# Editing a minibinder against an FCP1 homology domain protein

The target was an FCP1 homology domain-containing protein from the Parcubacteria group, possibly a single domain of it. Its binding site combined strands bearing hydrophobic side chains with helices and loops carrying several lysines and aspartates.

Target sequence: MIQTLIIDGDGVVIKRDKRFSDRLHERYGILPEITAPFFKTVFQKCVVGKADLRKELAGVYRDWGWKGTLEELLHFWFSKEGTHNEEMLVTIEKLRAHGIPTFLSTDNEKHRTDYILNEFGLGKHFDGVFSSAYIGFRKEQPDFWEHVKQVGKCEGEHTLVWDDEQSNIDTARKAGFNAELFIGMEDFTQKMGMYFSEIPAAIST

Starting binder, 73 residues: MSLLEEIFDMREFVKMPLEEQERELEAILKALEEELAKSSDPEENEELEEAIYFIKQQLKVVKARRKEEAEKQ

Predicted structure:
Amino acid sequence: MIQTLIIDGDGVVIKRDKRFSDRLHERYGILPEITAPFFKTVFQKCVVGKADLRKELAGVYRDWGWKGTLEELLHFWFSKEGTHNEEMLVTIEKLRAHGIPTFLSTDNEKHRTDYILNEFGLGKHFDGVFSSAYIGFRKEQPDFWEHVKQVGKCEGEHTLVWDDEQSNIDTARKAGFNAELFIGMEDFTQKMGMYFSEIPAAIST
Amino acid sequence: MSLLEEIFDMREFVKMPLEEQERELEAILKALEEELAKSSDPEENEELEEAIYFIKQQLKVVKARRKEEAEKQ
């Protein structure tokens, strides 16, 4: 029986909107090739906690052609990347009320992780968080899931992972977790009904 | 075994009342910050900093949940 849920943020509980690089281009004429080097190198270190996004971005954002402040850039970036998947959050709340702890798992650097827990309002829907920024490894790496087992004490056979990236699912399965690829709410609701067949009221919308 | 693996059990922790969760996380955070202030070993510093960040993240989750409970009063 599943006793714990681990749920991805972006693409799962966060409905993706237009990408930051596309919005920069459309709104301010900043070309994706101008920002790409930062995202391919320095940002990747930020995601695993080996560099600080605010510090690193402060050194480059003017070269991008951004005319506002750093804080305005971060707000433009973080506040427009998505909306709540309300139907899923209702399901999570019902399962937590039935004694099923639910954790957010995310490949995000420290500042965006803070934003999604507080200003974006996801923190109140989860019992805890596993992020690449403190673990030092991404979800596609086995070390991430080993940390989840050792710090979370999450037994793989009793834990269900939802993520919208197949490589993350493959790695979680190899680590012994039950893992399902998120492709939409219909499939999610159907599979959750199978995993939680003894509490069907928690799954129904 | 990392420092967090030795000192923290998330599964049992989340079963506590939210007030106790916050109080315990703040105590752990204070202890870790005091150890970091005394340490000069780079490897120990990195491990302490990772643990501090984790505890701060959990504290944000707990505080968000407590705020919601207070608003439902």
């Amino acid at each position: 029986m599943i006793q714990t849920l681990i749920i991805d943020g972006d693409g799962v509980v966060i409905k993706r909107d237009k990408r930051f690089s596309d919005r920069l281009h459309e709104r301010y004429g900043i070309l994706p090739e101008i920002t790409a080097p930062f995202f391919k190198t320095v940002f990747q270190k930020c995601v695993v906690g080996k560099a600080d996004l605010r510090k690193e971005l402060a050194g480059v954002y003017r070269d991008w052609g951004w005319k506002g402040t750093l804080e305005e850039l971060l707000h433009f970036w973080f506040s427009k990347e998505g909306t709540h998947n309300e139907e899923m959050l209702v399901t999570i709340e019902k399962l937590r009320a039935h004694g099923i702890p639910t954790f957010l798992s995310t490949d995000n650097e420290k500042h965006r992780t803070d934003y999604i827990l507080n200003e974006f309002g996801l923190g109140k829907h989860f019992d805890g968080v596993f992020s690449s920024a403190y673990i030092g490894f991404r979800k596609e790496q086995p070390d991430f899931w080993e940390h989840v087992k050792q710090v979370g004490k999450c037994e793989g056979e009793h834990t269900l992972v939802w993520d919208d990236e197949q490589s993350n699912i493959d790695t979680a399965r190899k680590a012994g977790f039950n893992a399902e690829l998120f492709i939409g709410m219909e499939d999610f609701t159907q599979k959750m009904g199978m995993y939680f067949s003894e509490i069907p009221a928690a799954i129904s919308t | 075994m990392s420092l967090l693996e030795e000192i923290f059990d998330m599964r049992e922790f989340v079963k506590m009342p939210l007030e106790e969760q916050e109080r315990e996380l703040e105590a752990i955070l204070k202890a870790l910050e005091e150890e970091l202030a005394k340490s000069s070993d780079p490897e120990e510093n990195e491990e302490l900093e990772e643990a501090i960040y984790f505890i701060k993240q959990q504290l944000k989750v707990v505080k968000a949940r407590r705020k919601e409970e207070a608003e439902k009063q």

All structures and binding outcomes here were computed, and none was measured. A script made each variant from the best design so far, called the parent. Edits always refer to the binder, and target residues are labelled as such.

## Q57E

The binder carrying Q57E was predicted to bind about as well as the parent. In helix 4, glutamine had rested against target T113 and V129, whereas glutamate hydrogen-bonded to target S131, and binder V61 picked up the V129 contact. The trade appeared even, and Q57 stayed.

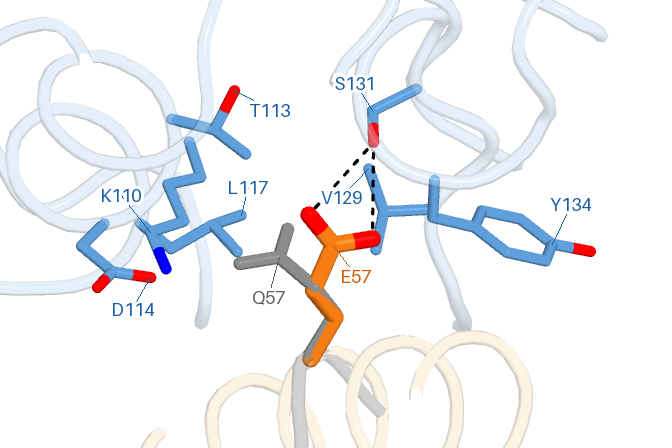
Q57E near target T113, V129 and S131, with the old side chain gray, the new one orange and target residues blue. Here and below, any dashes link polar atoms that lie close in one sampled model; the text follows the consensus of the predictions, so the two can differ.

## D9N

Between the parent and the D9N variant, predicted binding favored neither. This loop residue lay against target K153 with or without its charge, suggesting that the charge mattered little. Binder Q58 lost a hydrogen bond to the target V129 backbone. The edit was not kept.

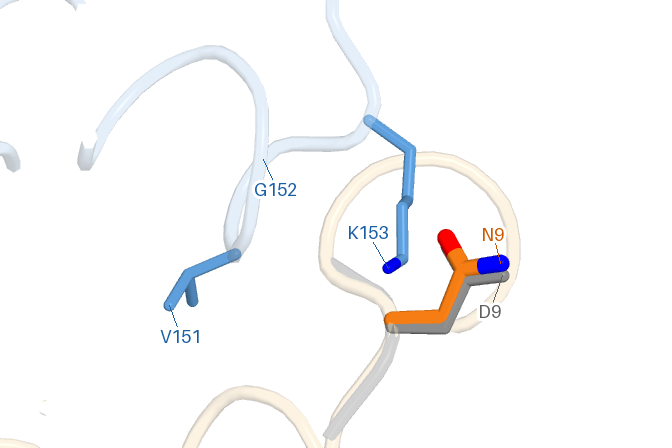
D9N beside target V151, G152 and K153.

## E50Q

The modelled interface with E50Q was likely better than the parent's. This helix 4 position gave up a salt bridge to target K50, and the glutamine only grazed target Y134. Those contacts did not explain the gain, although exposed salt bridges often contribute little. E50Q was carried forward.

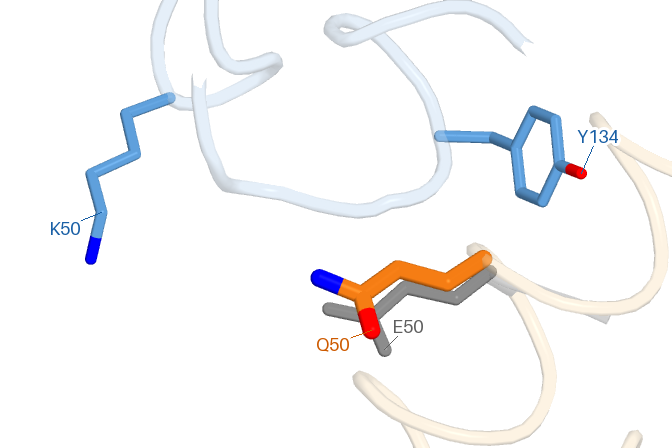
E50Q with target K50 and Y134.

## D9E

The D9E variant was about level with the parent in predicted binding. The longer acid still leaned on target K153. Binder Q58 left target G128 and moved its hydrogen bond from the backbone of target V129 to that of D127. D9 stayed.

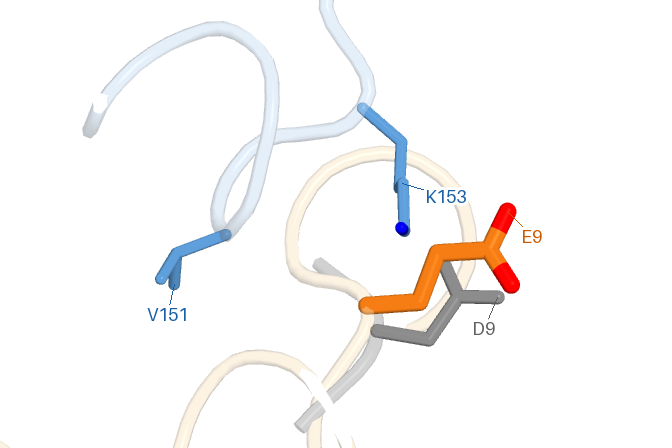
D9E beside target V151 and K153.

## V61I

With V61I, the binder was predicted to outperform the parent. In helix 4, valine had touched target L117, D127 and G128. Isoleucine kept L117 and G128, left D127, and reached target G123 and V129. Its extra carbon plausibly filled the space beside the glycines better, though nearby hydrogen bonds also changed. The edit was kept.

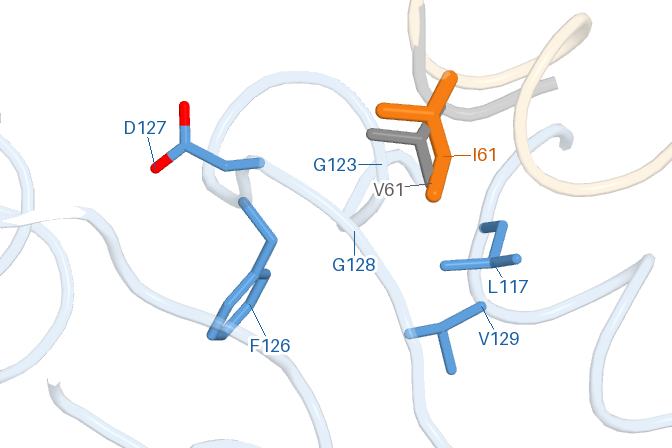
V61I among target L117, G123, D127, G128 and V129.

## E5D and I61L

Of the parent and the E5D/I61L variant, the better predicted binder was the parent. The shorter D5 in helix 1 kept target Q150 but lost V151. Binder L61 touched target D127 but lost L117 and V129. Either loss of hydrophobic contact could have been responsible, and both edits were dropped.

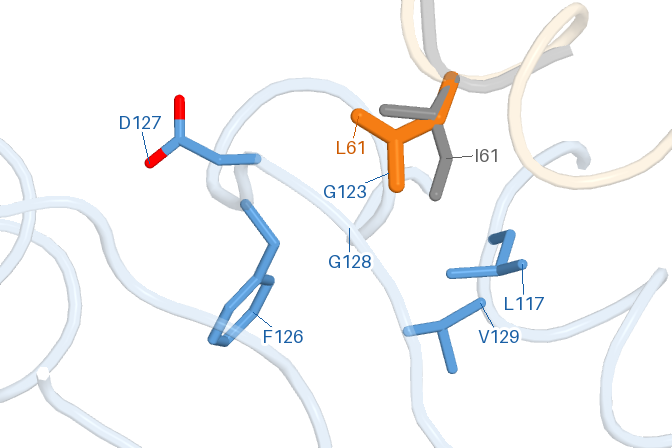
I61L among target L117, G123, D127, G128 and V129.

## L4I and I61R

The computed interface with L4I and I61R was likely far worse than the parent's. Binder L4, in helix 1, had rested on target Y134, and binder I61 on the patch around target L117. The variant could not be placed reliably, so its contacts were unknown. Forcing a long, charged arginine into that patch was a plausible cause, but L4I was never tested alone. Neither edit was kept.

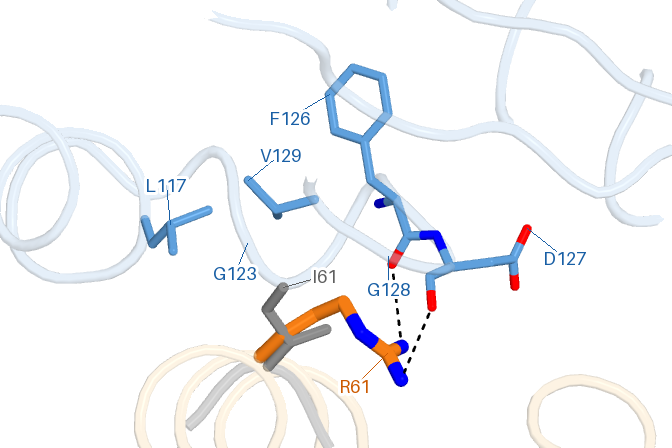
I61R with target L117, G123, G128 and V129.

## M10F

The M10F variant was a stronger predicted binder than the parent. In helix 2, methionine had contacted target F103, V151 and G152. Phenylalanine preserved these contacts and the main-chain hydrogen bond to V151, and added target G128 and F130. A rigid ring probably suited this aromatic patch, outweighing the loss of binder R11's backbone hydrogen bond to target G152. M10F joined the parent.

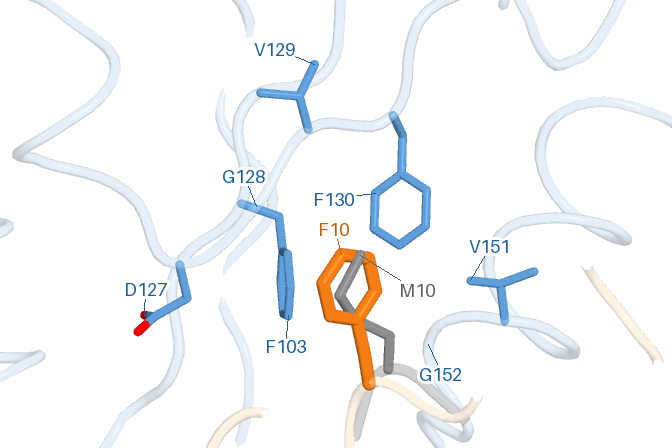
M10F among target F103, G128, F130 and V151.

## R11Y and A64D

The binder carrying R11Y and A64D was predicted to underperform the parent. In helix 2, Y11 kept target K153, added P101 and restored the backbone bond to G152. In helix 4, position 64 went from brushing target K124 to brushing N118. Meanwhile, binder K60 lost its salt bridge to target D114, and binder I61 lost target L117 and G123. These losses may have outweighed the gains, and the pair was dropped.

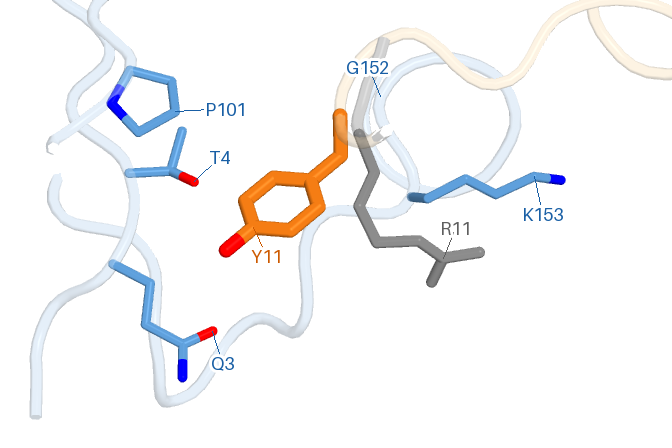
R11Y near target P101, G152 and K153.

## K60I and E68D

Between the parent and the K60I/E68D variant, predicted binding favored the variant. Both edits lay in helix 4. Lysine had formed a salt bridge with target D114 and touched N118, while isoleucine packed against both and against target L117. Binder D68 kept glutamate's contact with target K124 and added a salt bridge to it. Better hydrophobic coverage, the new ion pair or both could have helped. Both edits were kept.

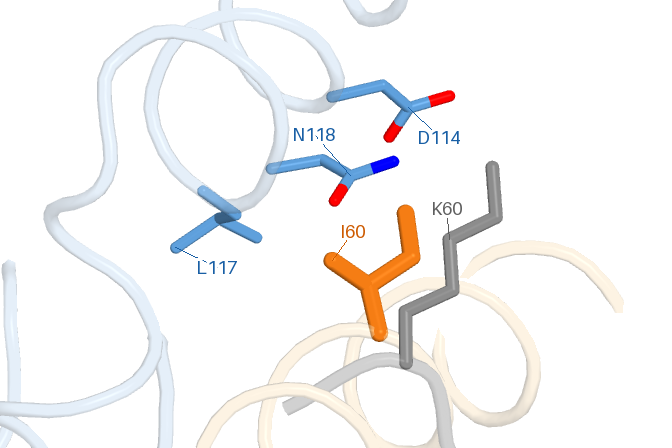
K60I beside target D114, L117 and N118.

## V14L and Y53V

The modelled interface with V14L and Y53V was likely better than the parent's. Position 14, in helix 2, moved from target P101 to F103 and D127. In helix 4, V53 still touched target K110 and Y134, but lost A133 and the hydrogen bond to the K110 backbone. Binder Q50 settled against target Y134. Leucine's reach or the room freed by valine may have helped, and the edits went forward together.

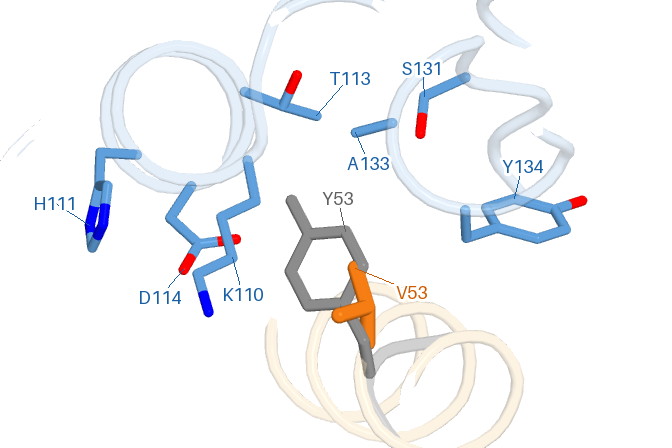
Y53V near target K110, A133 and Y134.

## L14I

The L14I variant was much like the parent in predicted binding. Isoleucine left target F103 and D127 for P101, while binder F8 gained contact with target V151. Position 14 apparently tolerated either arrangement, and L14 stayed.

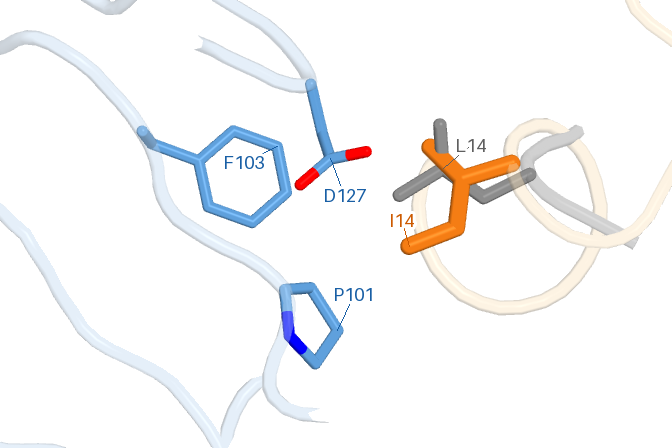
L14I with target P101, F103 and D127.

## F54Y

With F54Y, the binder was predicted to fall short of the parent. Both rings met target Y134 from helix 4, but in the variant binder F10 lost target G128 and F130, and binder D9 lost target K153. Accommodating the hydroxyl may have shifted the binder, despite new contacts elsewhere. F54 stayed.

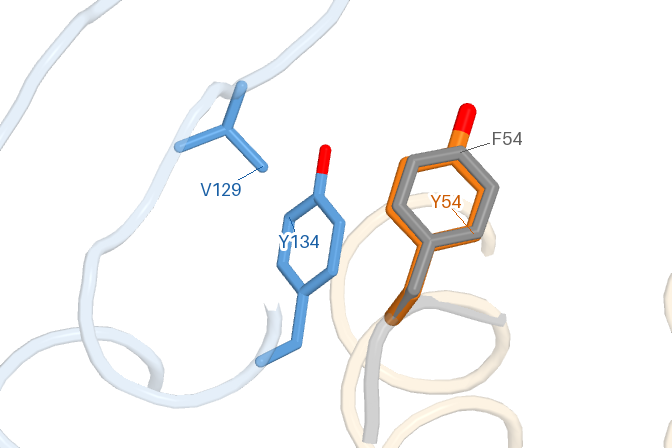
F54Y beside target V129 and Y134.

## F54V

Of the parent and the F54V variant, the parent was expected to bind better. Valine still reached target Y134, but binder F10 lost target G128 and its backbone bond to V151, and binder L14 lost target F103. As with tyrosine, the losses appeared in helix 2, suggesting that phenylalanine's shape helped to seat that helix. The edit was dropped.

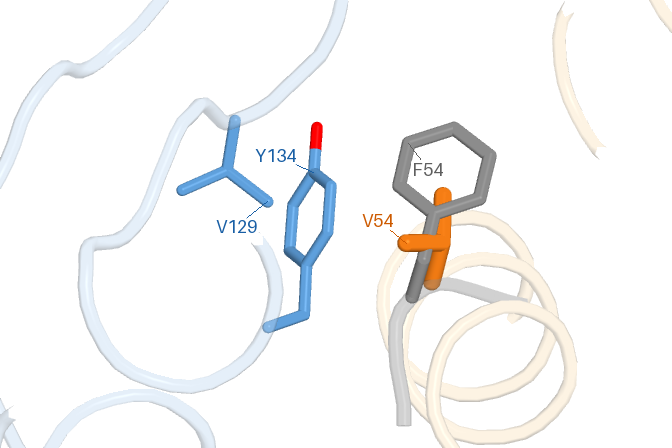
F54V beside target V129 and Y134.

## D9L

The computed interface with D9L was likely worse than the parent's. Leucine gave up target K153 and found no lasting partner. Next door, binder F10 lost target G128, F130 and the backbone bond to V151. Since asparagine and glutamate had been tolerated, this loop may need a polar residue to position F10. D9 stayed.

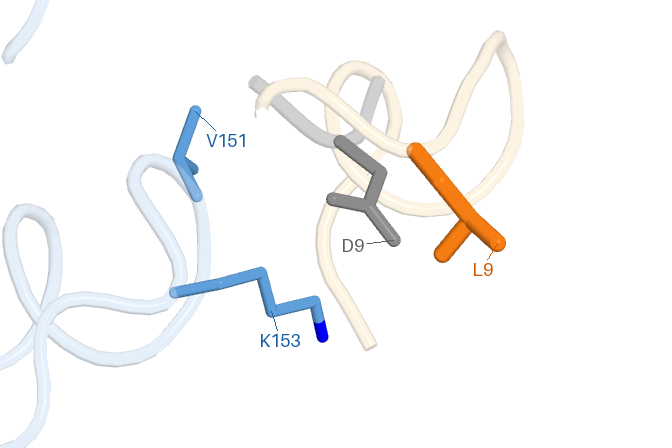
D9L near target V151 and K153.

## D9N on the updated parent

The D9N variant was again about equal to its parent in predicted binding. Asparagine preserved the contact with target K153, consistent with polarity mattering more than charge here. The parent was unchanged.

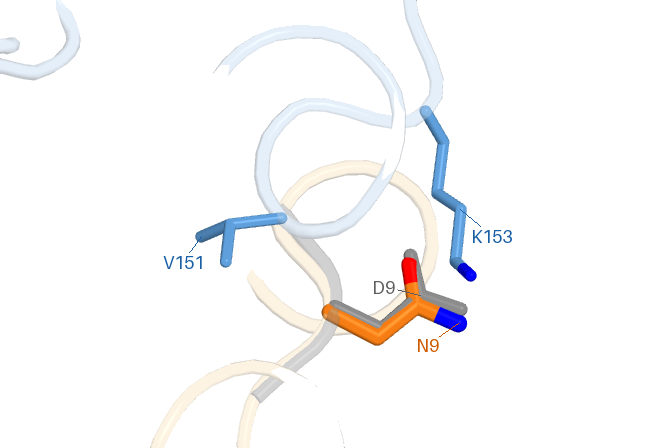
D9N near target V151 and K153.

## The resulting design

The best design carried M10F, V14L, E50Q, Y53V, K60I, V61I and E68D. It was predicted to bind far better than the starting design, with a confidently modelled interface.

Final sequence: MSLLEEIFDFREFLKMPLEEQERELEAILKALEEELAKSSDPEENEELEQAIVFIKQQLIIVKARRKDEAEKQ

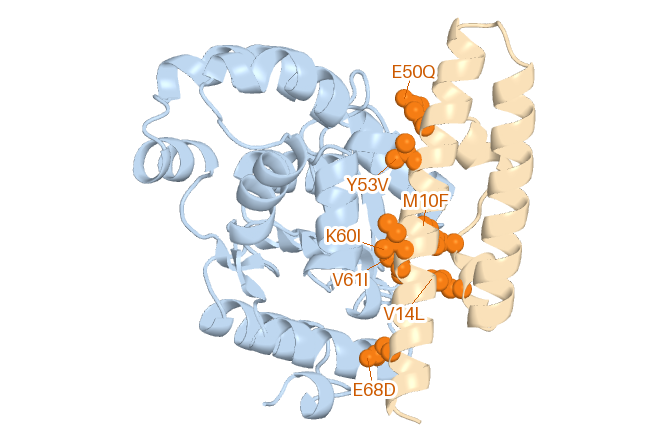
The final complex, with the target pale blue, the binder pale orange and side chains that differ from the start as orange spheres.

## What this target wants from a binder

The predictions favored well-fitted hydrophobic side chains at two binder positions, each supported by a single edit: phenylalanine at 10, against target F103, F130 and V151, and isoleucine at 61, against target L117, G128 and V129. Around target Y134, they preferred phenylalanine at binder position 54 and neutral glutamine over glutamate at 50.

Binder I60 with D68, and L14 with V53, were favored as pairs, so their individual contributions remained uncertain. Polar contacts completed the modelled interface, with binder Q57 hydrogen-bonded to target S131, and binder E46, R65 and D68 paired with target K50, D127 and K124, respectively. Binder position 9 accepted aspartate, asparagine or glutamate.

The predictions argued against leucine at 9, tyrosine or valine at 54, and the pairs E5D/I61L, R11Y/A64D and especially L4I/I61R. Several of these variants lost packing at binder position 10 or 61 after an edit elsewhere, so both positions are worth checking after any change.